# A minibinder for an exposed strand of Hsp20

A glutamate projects from an exposed strand of Hsp20, a bacterial heat-shock protein, right beside a valine, placing a negative charge next to a hydrophobic patch. A 63-residue minibinder approaches this site with strands and a helix. None of these binders has been made or assayed, so structures and binding effects alike are computed.

Target: MGYYRMNPARGIEEFVKQFQGIADSIEKGITVETGNFSPRLDVTENDANFIVHIELPGVAKSDVKVSVNDEYLMTIEGEKKRSDESNLLRSERVFGAFKRNLQLPETADVEKIKATYNQGVLELTIDKKIPETPKQYEVIIN

Starting binder: QYYPPLYVRVNSPRRGRRRIRIPDESRRDVSDDELAAFLEREGLSPREAAVALRQIRHMLRQQ

The two are predicted to dock like this:
Amino acid sequence: MGYYRMNPARGIEEFVKQFQGIADSIEKGITVETGNFSPRLDVTENDANFIVHIELPGVAKSDVKVSVNDEYLMTIEGEKKRSDESNLLRSERVFGAFKRNLQLPETADVEKIKATYNQGVLELTIDKKIPETPKQYEVIIN
Amino acid sequence: QYYPPLYVRVNSPRRGRRRIRIPDESRRDVSDDELAAFLEREGLSPREAAVALRQIRHMLRQQ
């Protein structure tokens, strides 16, 4: 009873990448995450950039890693460490490892990502690719 | 062995905010069809379940 498929061979993967991958993931608001801490994030877009804000209160910059693979899947991962809390009387904060995947659209230029970290918020600014100019070729009539 | 929690997070204007926990047994021996069916039962459309499934499998390979 899977999606309109019996065998999800290479053809289905290519179809998803071609028509639905990155744009549908962002548009549908679907991400996957693992770990005991789950940082919240927003993605916004302007004419030139995609901008991601990730809330990492109390996480040292050195405990956060961001990477992007050749399928344009961005991973934000690290650990929110609990400091010494002997005599703990109430425990509502969540600590531990975190990992979140974020599928970037093909229009993202993954080689041009700037990251800044301030006040426990990681800001990623991802340039958009320059659109390709349509080409016209004149056919010579002999 | 112990598996850290794995979630599909849905957050959109149309669907609101929610997290779907992937059961630990679903992570080891469940076919793609069975996992997709689970996600659809949790309220994802077939397209949404396909997107989530791809990311789930990628996350599990990163272990």
């Amino acid at each position: 009873m899977g999606y309109y498929r019996m065998n999800p061979a290479r053809g289905i993967e290519e179809f998803v990448k071609q028509f639905q991958g990155i744009a549908d993931s962002i548009e549908k608001g679907i991400t996957v995450e693992t770990g005991n801490f789950s940082p919240r994030l927003d993605v916004t877009e302007n004419d030139a950039n995609f901008i991601v804000h990730i809330e990492l209160p109390g996480v040292a910059k050195s405990d956060v890693k961001v990477s992007v693979n050749d399928e344009y899947l961005m991973t934000i991962e690290g650990e929110k460490k609990r400091s010494d809390e002997s005599n703990l009387l109430r425990s509502e904060r969540v600590f531990g490892a975190f990992k979140r995947n974020l599928q970037l659209p093909e229009t993202a230029d993954v080689e041009k990502i700037k990251a800044t970290y301030n006040q426990g918020v990681l800001e990623l600014t991802i340039d958009k690719k320059i659109p390709e100019t349509p080409k016209q070729y004149e056919v010579i009539i002999n | 062995q112990y598996y850290p929690p794995l979630y599909v997070r849905v957050n959109s204007p149309r669907r609101g905010r929610r997290r779907i926990r992937i059961p630990d047994e679903s992570r080891r021996d469940v076919s793609d069809d069975e996992l997709a069916a689970f996600l659809e039962r949790e309220g994802l459309s077939p397209r949404e379940a396909a997107v989530a499934l791809r990311q789930i499998r990628h996350m599990l390979r990163q272990q």

The glutamate is the target's Glu33. The binder's strand 1 pairs with the target's backbone from Gly29 to Glu33, while its helix 2 covers the target's Val32 and Leu73. Each variant is compared with the template, the best design so far. Mutated residues always belong to the binder, and the partners they touch to the target.

## Helix 2 and the flank of the strands

The first variant has serine in place of Arg47, which has no lasting target contact, and tyrosine in place of Met59, which lies across Val32, Glu33, Thr34 and Lys99. Predicted affinity is far lower, and the binder cannot be placed reliably. A rigid ring may not fit where flexible methionine does, though the serine could also be responsible.

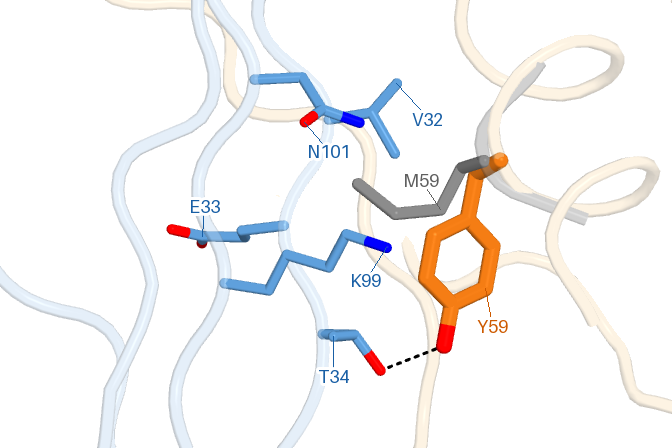
Tyrosine (orange) in place of Met59 (gray), with the target's Val32, Glu33, Thr34 and Lys99 in blue. The close-ups each come from a single predicted structure, whose polar contacts are dashed; the text counts only contacts that most of the models share.

Next comes tryptophan in place of Tyr2, a loop residue with no regular partner, together with tyrosine in place of Arg19, which forms a salt bridge with Glu33. The pair is predicted to be very harmful, leaving the binding mode uncertain. Tyrosine cannot supply the positive charge, a plausible cause that remains entangled with the tryptophan.

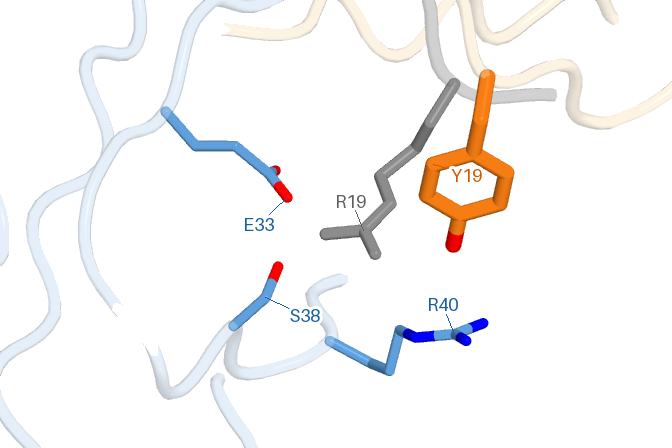
Tyrosine in place of Arg19, overlaid on the template's pose near the target's Glu33, Ser38 and Arg40.

## The helix against Val32 and Leu73

Leucine goes in place of Gln55, which hydrogen-bonds to the backbone of Ile30 and rests on Val32. This variant is expected to be a stronger binder and becomes the template. Leucine touches Thr31, Val32 and Leu73, and the binder's Met59 now reaches Arg100. Covering this largely nonpolar patch is apparently worth more than the hydrogen bond.

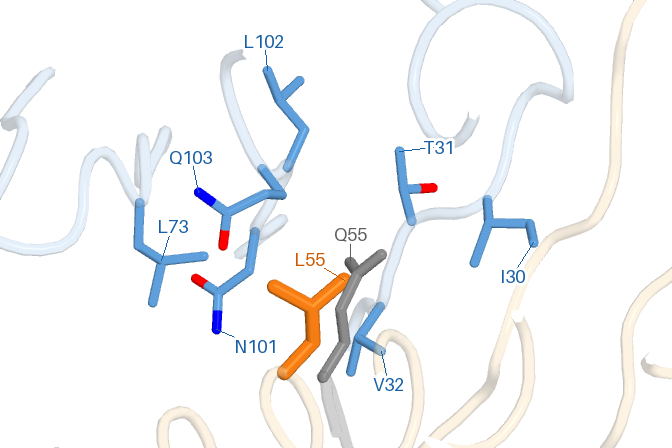
Leucine in place of Gln55, among the target's Ile30, Thr31, Val32 and Leu73.

Phenylalanine in place of Leu55 puts a ring at that contact with Thr31, Val32 and Leu73. The mutation is computed to be highly unfavorable. Phenylalanine keeps Val32 and meets Gln103 but loses Thr31 and Leu73, suggesting that shape matters here as well as hydrophobicity.

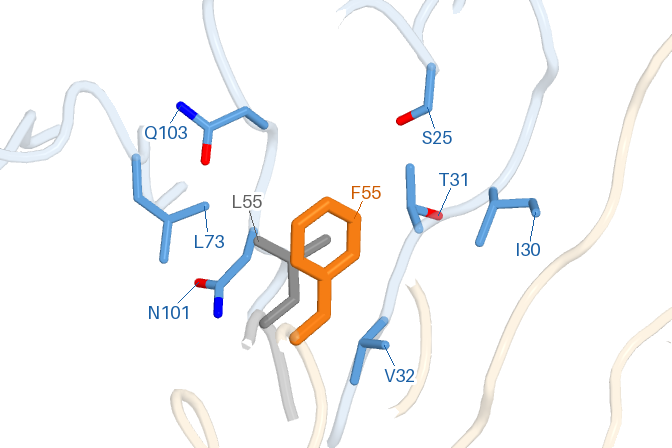
Phenylalanine in place of Leu55, with the target's Thr31, Val32, Leu73 and Gln103.

Farther along the helix, methionine goes in place of Gln62, which hydrogen-bonds to Thr75 and Lys99. Predicted affinity is about the same, and the template stays. Methionine leans on Thr75 and the binder's Leu6 and Leu55 gain contacts, while its Pro5 loses a backbone hydrogen bond to Gly35. These changes may roughly cancel.

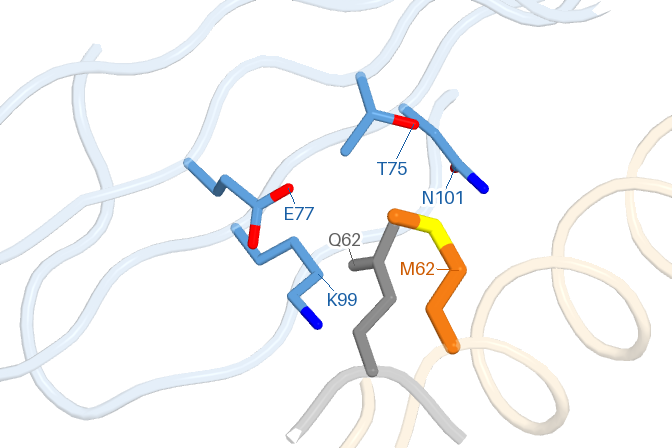
Methionine in place of Gln62, beside the target's Thr75 and Lys99.

## Strand 1 and the helix alongside

Alanine in place of Val8, which only grazes Ile30, Thr31 and Val32, comes with tryptophan in place of Leu55, the residue against Thr31, Val32 and Leu73. A much weaker binder is expected, with no dependable pose. Tryptophan may be too bulky, as phenylalanine seems to be, but trimming the valine could also unsettle strand 1.

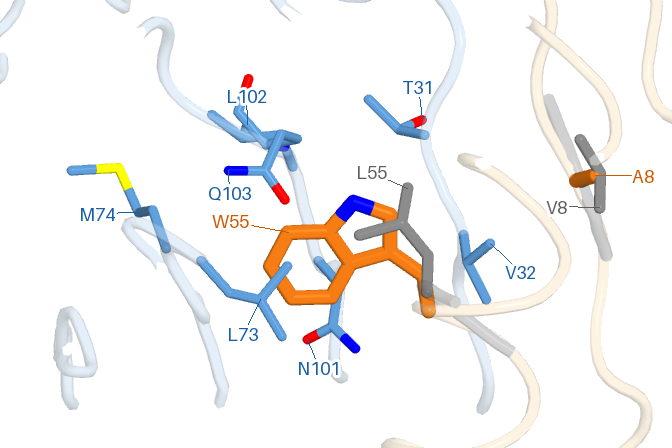
Tryptophan in place of Leu55 and alanine in place of Val8, overlaid on the template's pose near the target's Thr31, Val32 and Leu73.

Another variant has asparagine in place of Val10, which brushes Gly29 and Ile30, and threonine in place of Arg47, in light contact with Phe19 and Gln20. Together they are predicted to be very harmful, and no clear pose emerges. Such faint contacts explain little, although asparagine is generally less suited to a strand than valine.

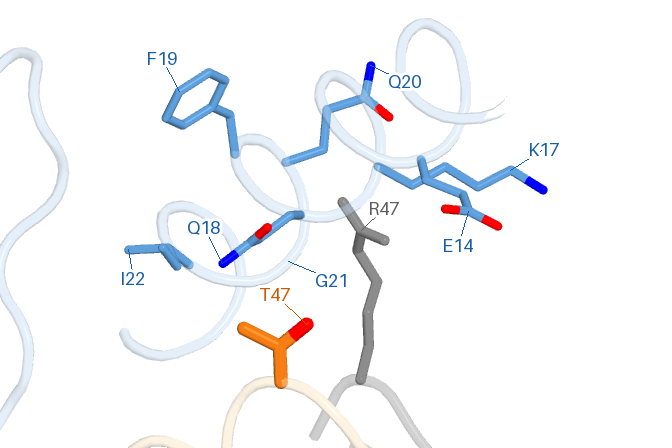
Threonine in place of Arg47, overlaid on the template's pose near the target's Phe19 and Gln20.

Glutamate in place of Leu55 brings a charge to the patch of Thr31, Val32 and Leu73. Predicted affinity is lower. Of those partners, glutamate keeps only Val32, and the binder's Met59 lets go of Arg100. A carboxylate is probably costly to shield from water here, though the penalty is milder than with phenylalanine.

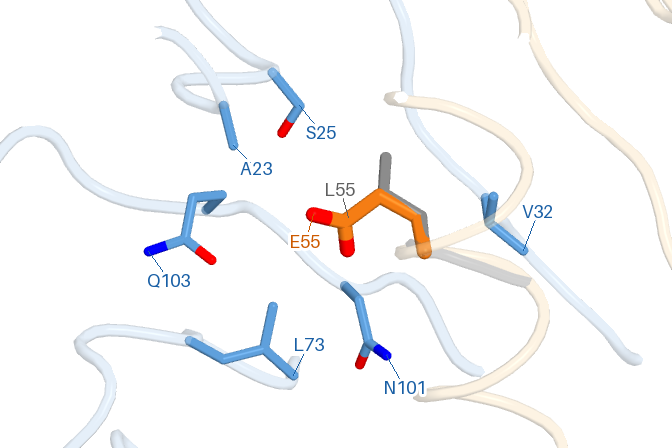
Glutamate in place of Leu55, with the template overlaid on the new pose near the target's Val32 and Leu73.

Asparagine goes in place of Val8, which skims Ile30, Thr31 and Val32. This single mutation is computed to be strongly unfavorable, and the binder's position becomes uncertain. The light target contacts hardly account for that. Valine may instead support the binder's own fold or hold strand 1 in shape for pairing, which would also fit the alanine variant.

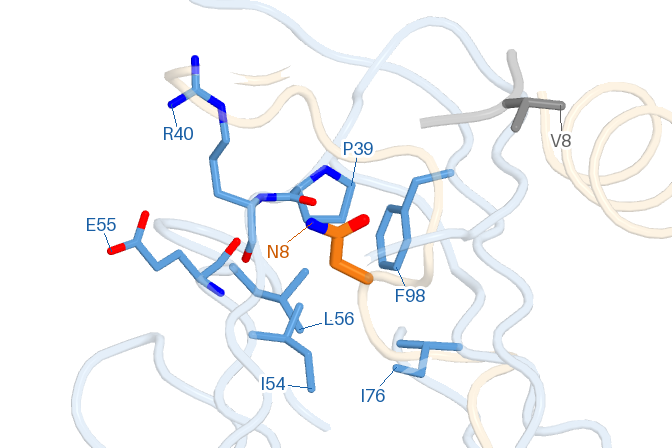
Asparagine in place of Val8, overlaid on the template's pose, with the target's Pro39, Arg40, Ile54 and Phe98.

## The helix face and the basic residues

Tyrosine in place of Arg47, which brushes Phe19 and Gln20, is paired with leucine in place of His58, which hydrogen-bonds to Asn69 and touches Leu73. The variant is expected to be a far weaker binder. Tyrosine finds no lasting partner, and leucine keeps Leu73 without the hydrogen bond. Either change could carry the cost.

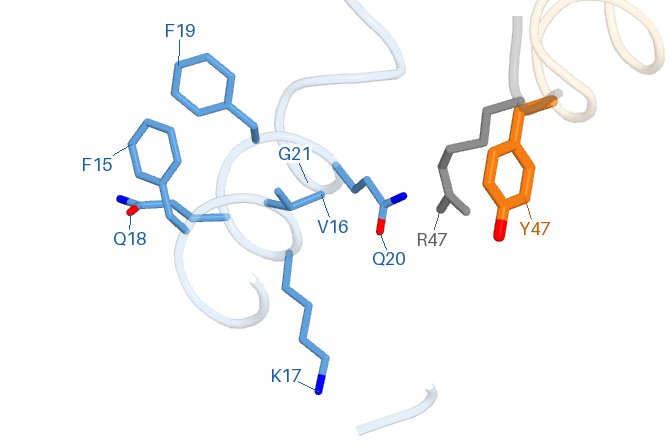
Tyrosine in place of Arg47, near the target's Phe19, Gln20 and Gly21.

Leucine goes in place of Arg17, which sits near the like charge of Arg40, and arginine in place of Met59, which spans Val32 to Thr34 and Lys99 to Asn101. Predicted affinity is much lower, with no trustworthy pose. Arginine at 59 would bring positive charge toward Lys99 and Arg100, a likely liability, though its effect is not isolated.

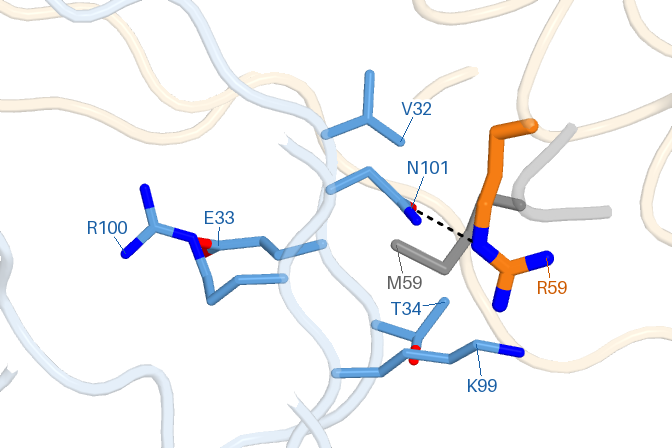
Arginine in place of Met59, among the target's Val32, Glu33, Lys99 and Arg100.

Glutamate in place of Arg14, which has no regular partner, accompanies phenylalanine in place of Arg17, the neighbor of Arg40. The pair is predicted to be harmless but no improvement, so the template is unchanged. Neither new side chain engages the target, and the repulsion from Arg40 seems to matter little.

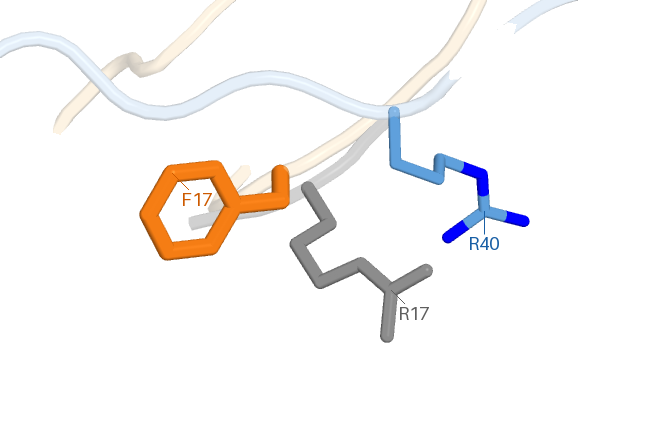
Phenylalanine in place of Arg17, near the target's Arg40.

## Along the paired strand

Asparagine goes in place of Pro4, which grazes Thr34 and Gly35, and leucine in place of Val10, lightly touching Gly29 and Ile30. The combination is computed to be unfavorable. Asparagine settles against Gly35 and leucine against Ile30, but the binder's Pro5 loses its backbone hydrogen bond to Gly35. A looser loop or poorer strand geometry might outweigh the closer packing.

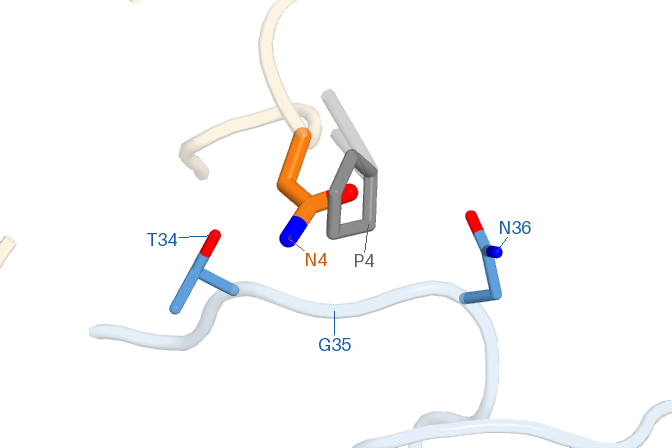
Asparagine in place of Pro4, beside the target's Thr34, Gly35 and Asn36.

Arg9 pairs with the backbone of Thr31, forms a salt bridge with Glu33 and hydrogen-bonds to Ser38, close to the positive Arg40 and Arg100. This variant has lysine in its place, plus asparagine in place of Arg15, which has no lasting contact. Predicted affinity is higher, and both mutations enter the template. Lysine keeps the pairing and salt bridge but leaves Ser38 and Arg40, while the binder's Val51 gains Ala23 and Asp24. Reduced repulsion may help, but the credit cannot be divided.

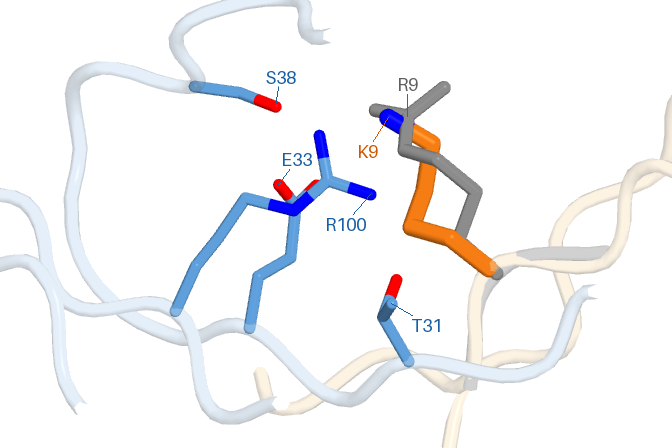
Lysine in place of Arg9, with the target's Thr31, Glu33, Ser38 and Arg100.

## The leading loop and the rim of the helix

Tyrosine in place of Leu6, which rests on Val32, comes with leucine in place of Arg54, which touches Ile22, forms a salt bridge with Glu71 and hydrogen-bonds to Gln103. The result is expected to be a much weaker binder, and its placement is unresolved. Leucine can make neither polar interaction, and tyrosine might crowd Val32.

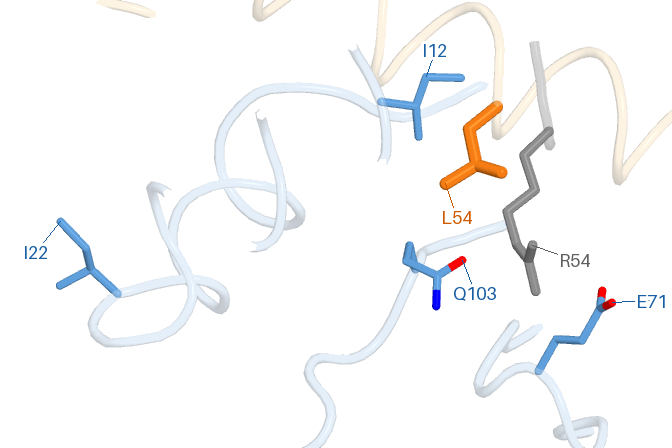
Leucine in place of Arg54, near the target's Ile22, Glu71 and Gln103.

Glutamate goes in place of His58, which lies against Leu73, and methionine in place of Gln62, now only skimming Thr75, Lys99 and Asn101. The pair is predicted to be helpful and is carried forward. Glutamate keeps Leu73 despite the nearby negative Glu71, methionine brushes Leu73, Thr75 and Lys99, and the binder's Met59 gains Arg100. Methionine alone is neutral on an earlier template, hinting at glutamate or the combination, but the contacts offer no clear explanation.

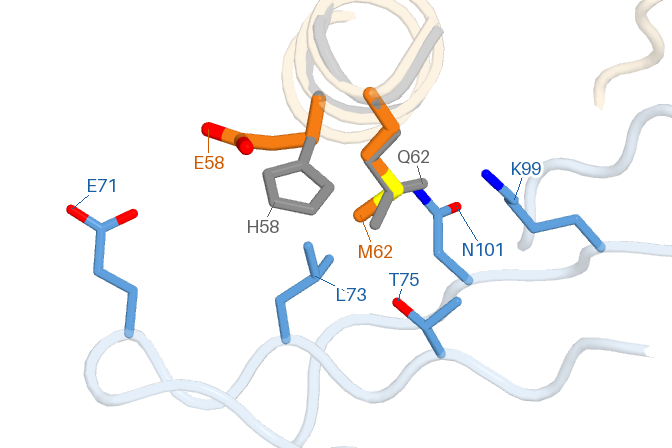
Glutamate in place of His58 and methionine in place of Gln62, with the template overlaid on the new pose near the target's Glu71, Leu73 and Thr75.

## Around Val32 and Glu33

Isoleucine in place of Leu6, which now grazes Val32 to Thr34, is combined with arginine in place of Lys9, which pairs with Thr31, bridges to Glu33 and touches Arg100. This is computed to be favorable and becomes the template. Isoleucine's contacts stay light, while arginine keeps the salt bridge and regains Ser38. The binder's Arg19 also bridges to Glu33, and its Pro4 hydrogen-bonds to Thr34. That richer polar network may contribute, though neither mutation is isolated; lysine is evidently not essential.

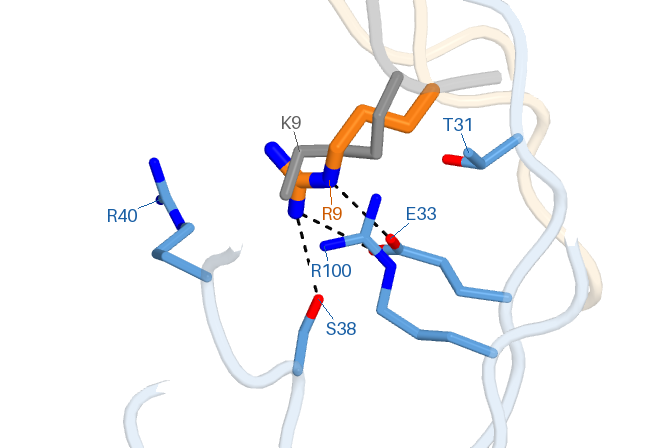
Arginine in place of Lys9, with the target's Thr31, Glu33, Ser38 and Arg40.

Histidine goes in place of Ile6, lightly touching Val32 to Thr34, and leucine in place of Met59, which covers that stretch and Lys99. Predicted affinity is far lower, and no pose can be trusted. Branched leucine may lack methionine's reach, or polar histidine may disturb the loop.

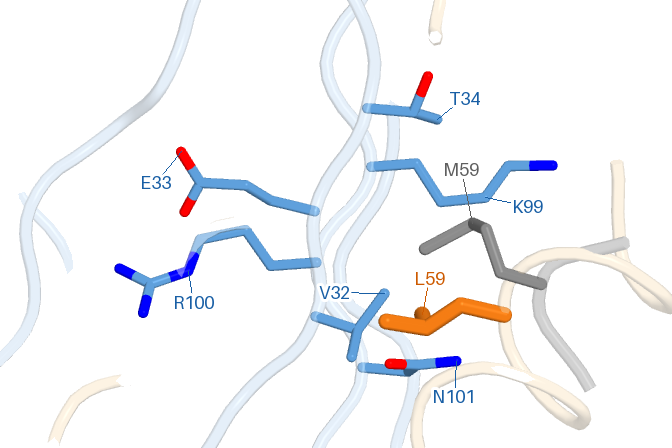
Leucine in place of Met59, overlaid on the template's pose near the target's Val32, Glu33, Thr34 and Lys99.

Methionine in place of Ala50, which has no regular partner, joins tryptophan in place of Leu55, now nestled among Thr31, Val32 and Asn101 to Gln103. The pair is predicted to be severely harmful, with no convincing pose. Crowding at 55 would fit every aromatic variant there, although methionine may add to the cost.

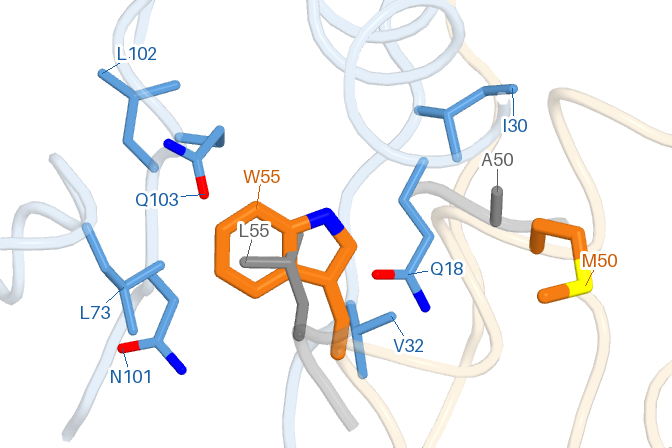
Tryptophan in place of Leu55 and methionine in place of Ala50, near the target's Val32, Leu73, Asn101 and Gln103.

## What the site asks of a binder

The best design carries Ile6, Asn15, Leu55, Glu58 and Met62, with Arg9 restored. Its interface is modelled with confidence, and its predicted affinity is far higher than at the start.

Final binder: QYYPPIYVRVNSPRNGRRRIRIPDESRRDVSDDELAAFLEREGLSPREAAVALRLIREMLRMQ

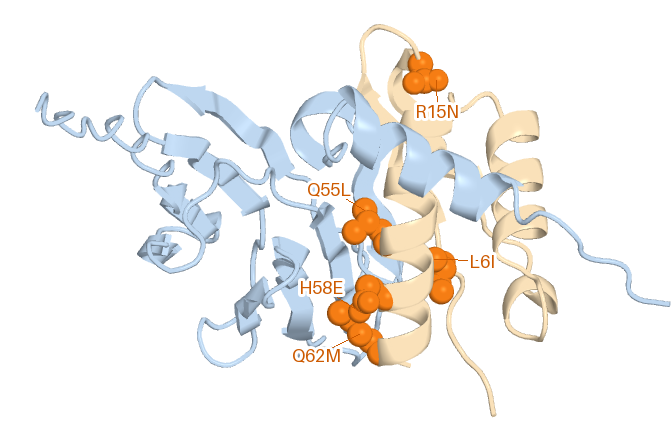
The final complex, with the target pale blue, the binder pale orange and side chains that differ from the start as orange spheres.

The predictions favor a binder strand whose backbone at 7, 9 and 11 pairs with the target's Glu33, Thr31 and Gly29. Valine at 8 appears to support that strand, and asparagine there is best avoided. The target's Glu33 seems to want positive partners: arginine or lysine at 9, and probably arginine at 19.

On the helix, the clearest preference is leucine at 55, against the target's Val32, over glutamine, glutamate or an aromatic ring. Methionine at 59 and arginine at 47 and 54 look worth keeping, though the evidence comes only from paired mutations. Glutamate at 58 with methionine at 62 suits the rim by the target's Leu73 and Thr75, and positions 14, 15 and 17 appear tolerant. Overall, the predictions favor intact strand pairing, positive charge toward Glu33 and medium-sized aliphatic side chains over Val32.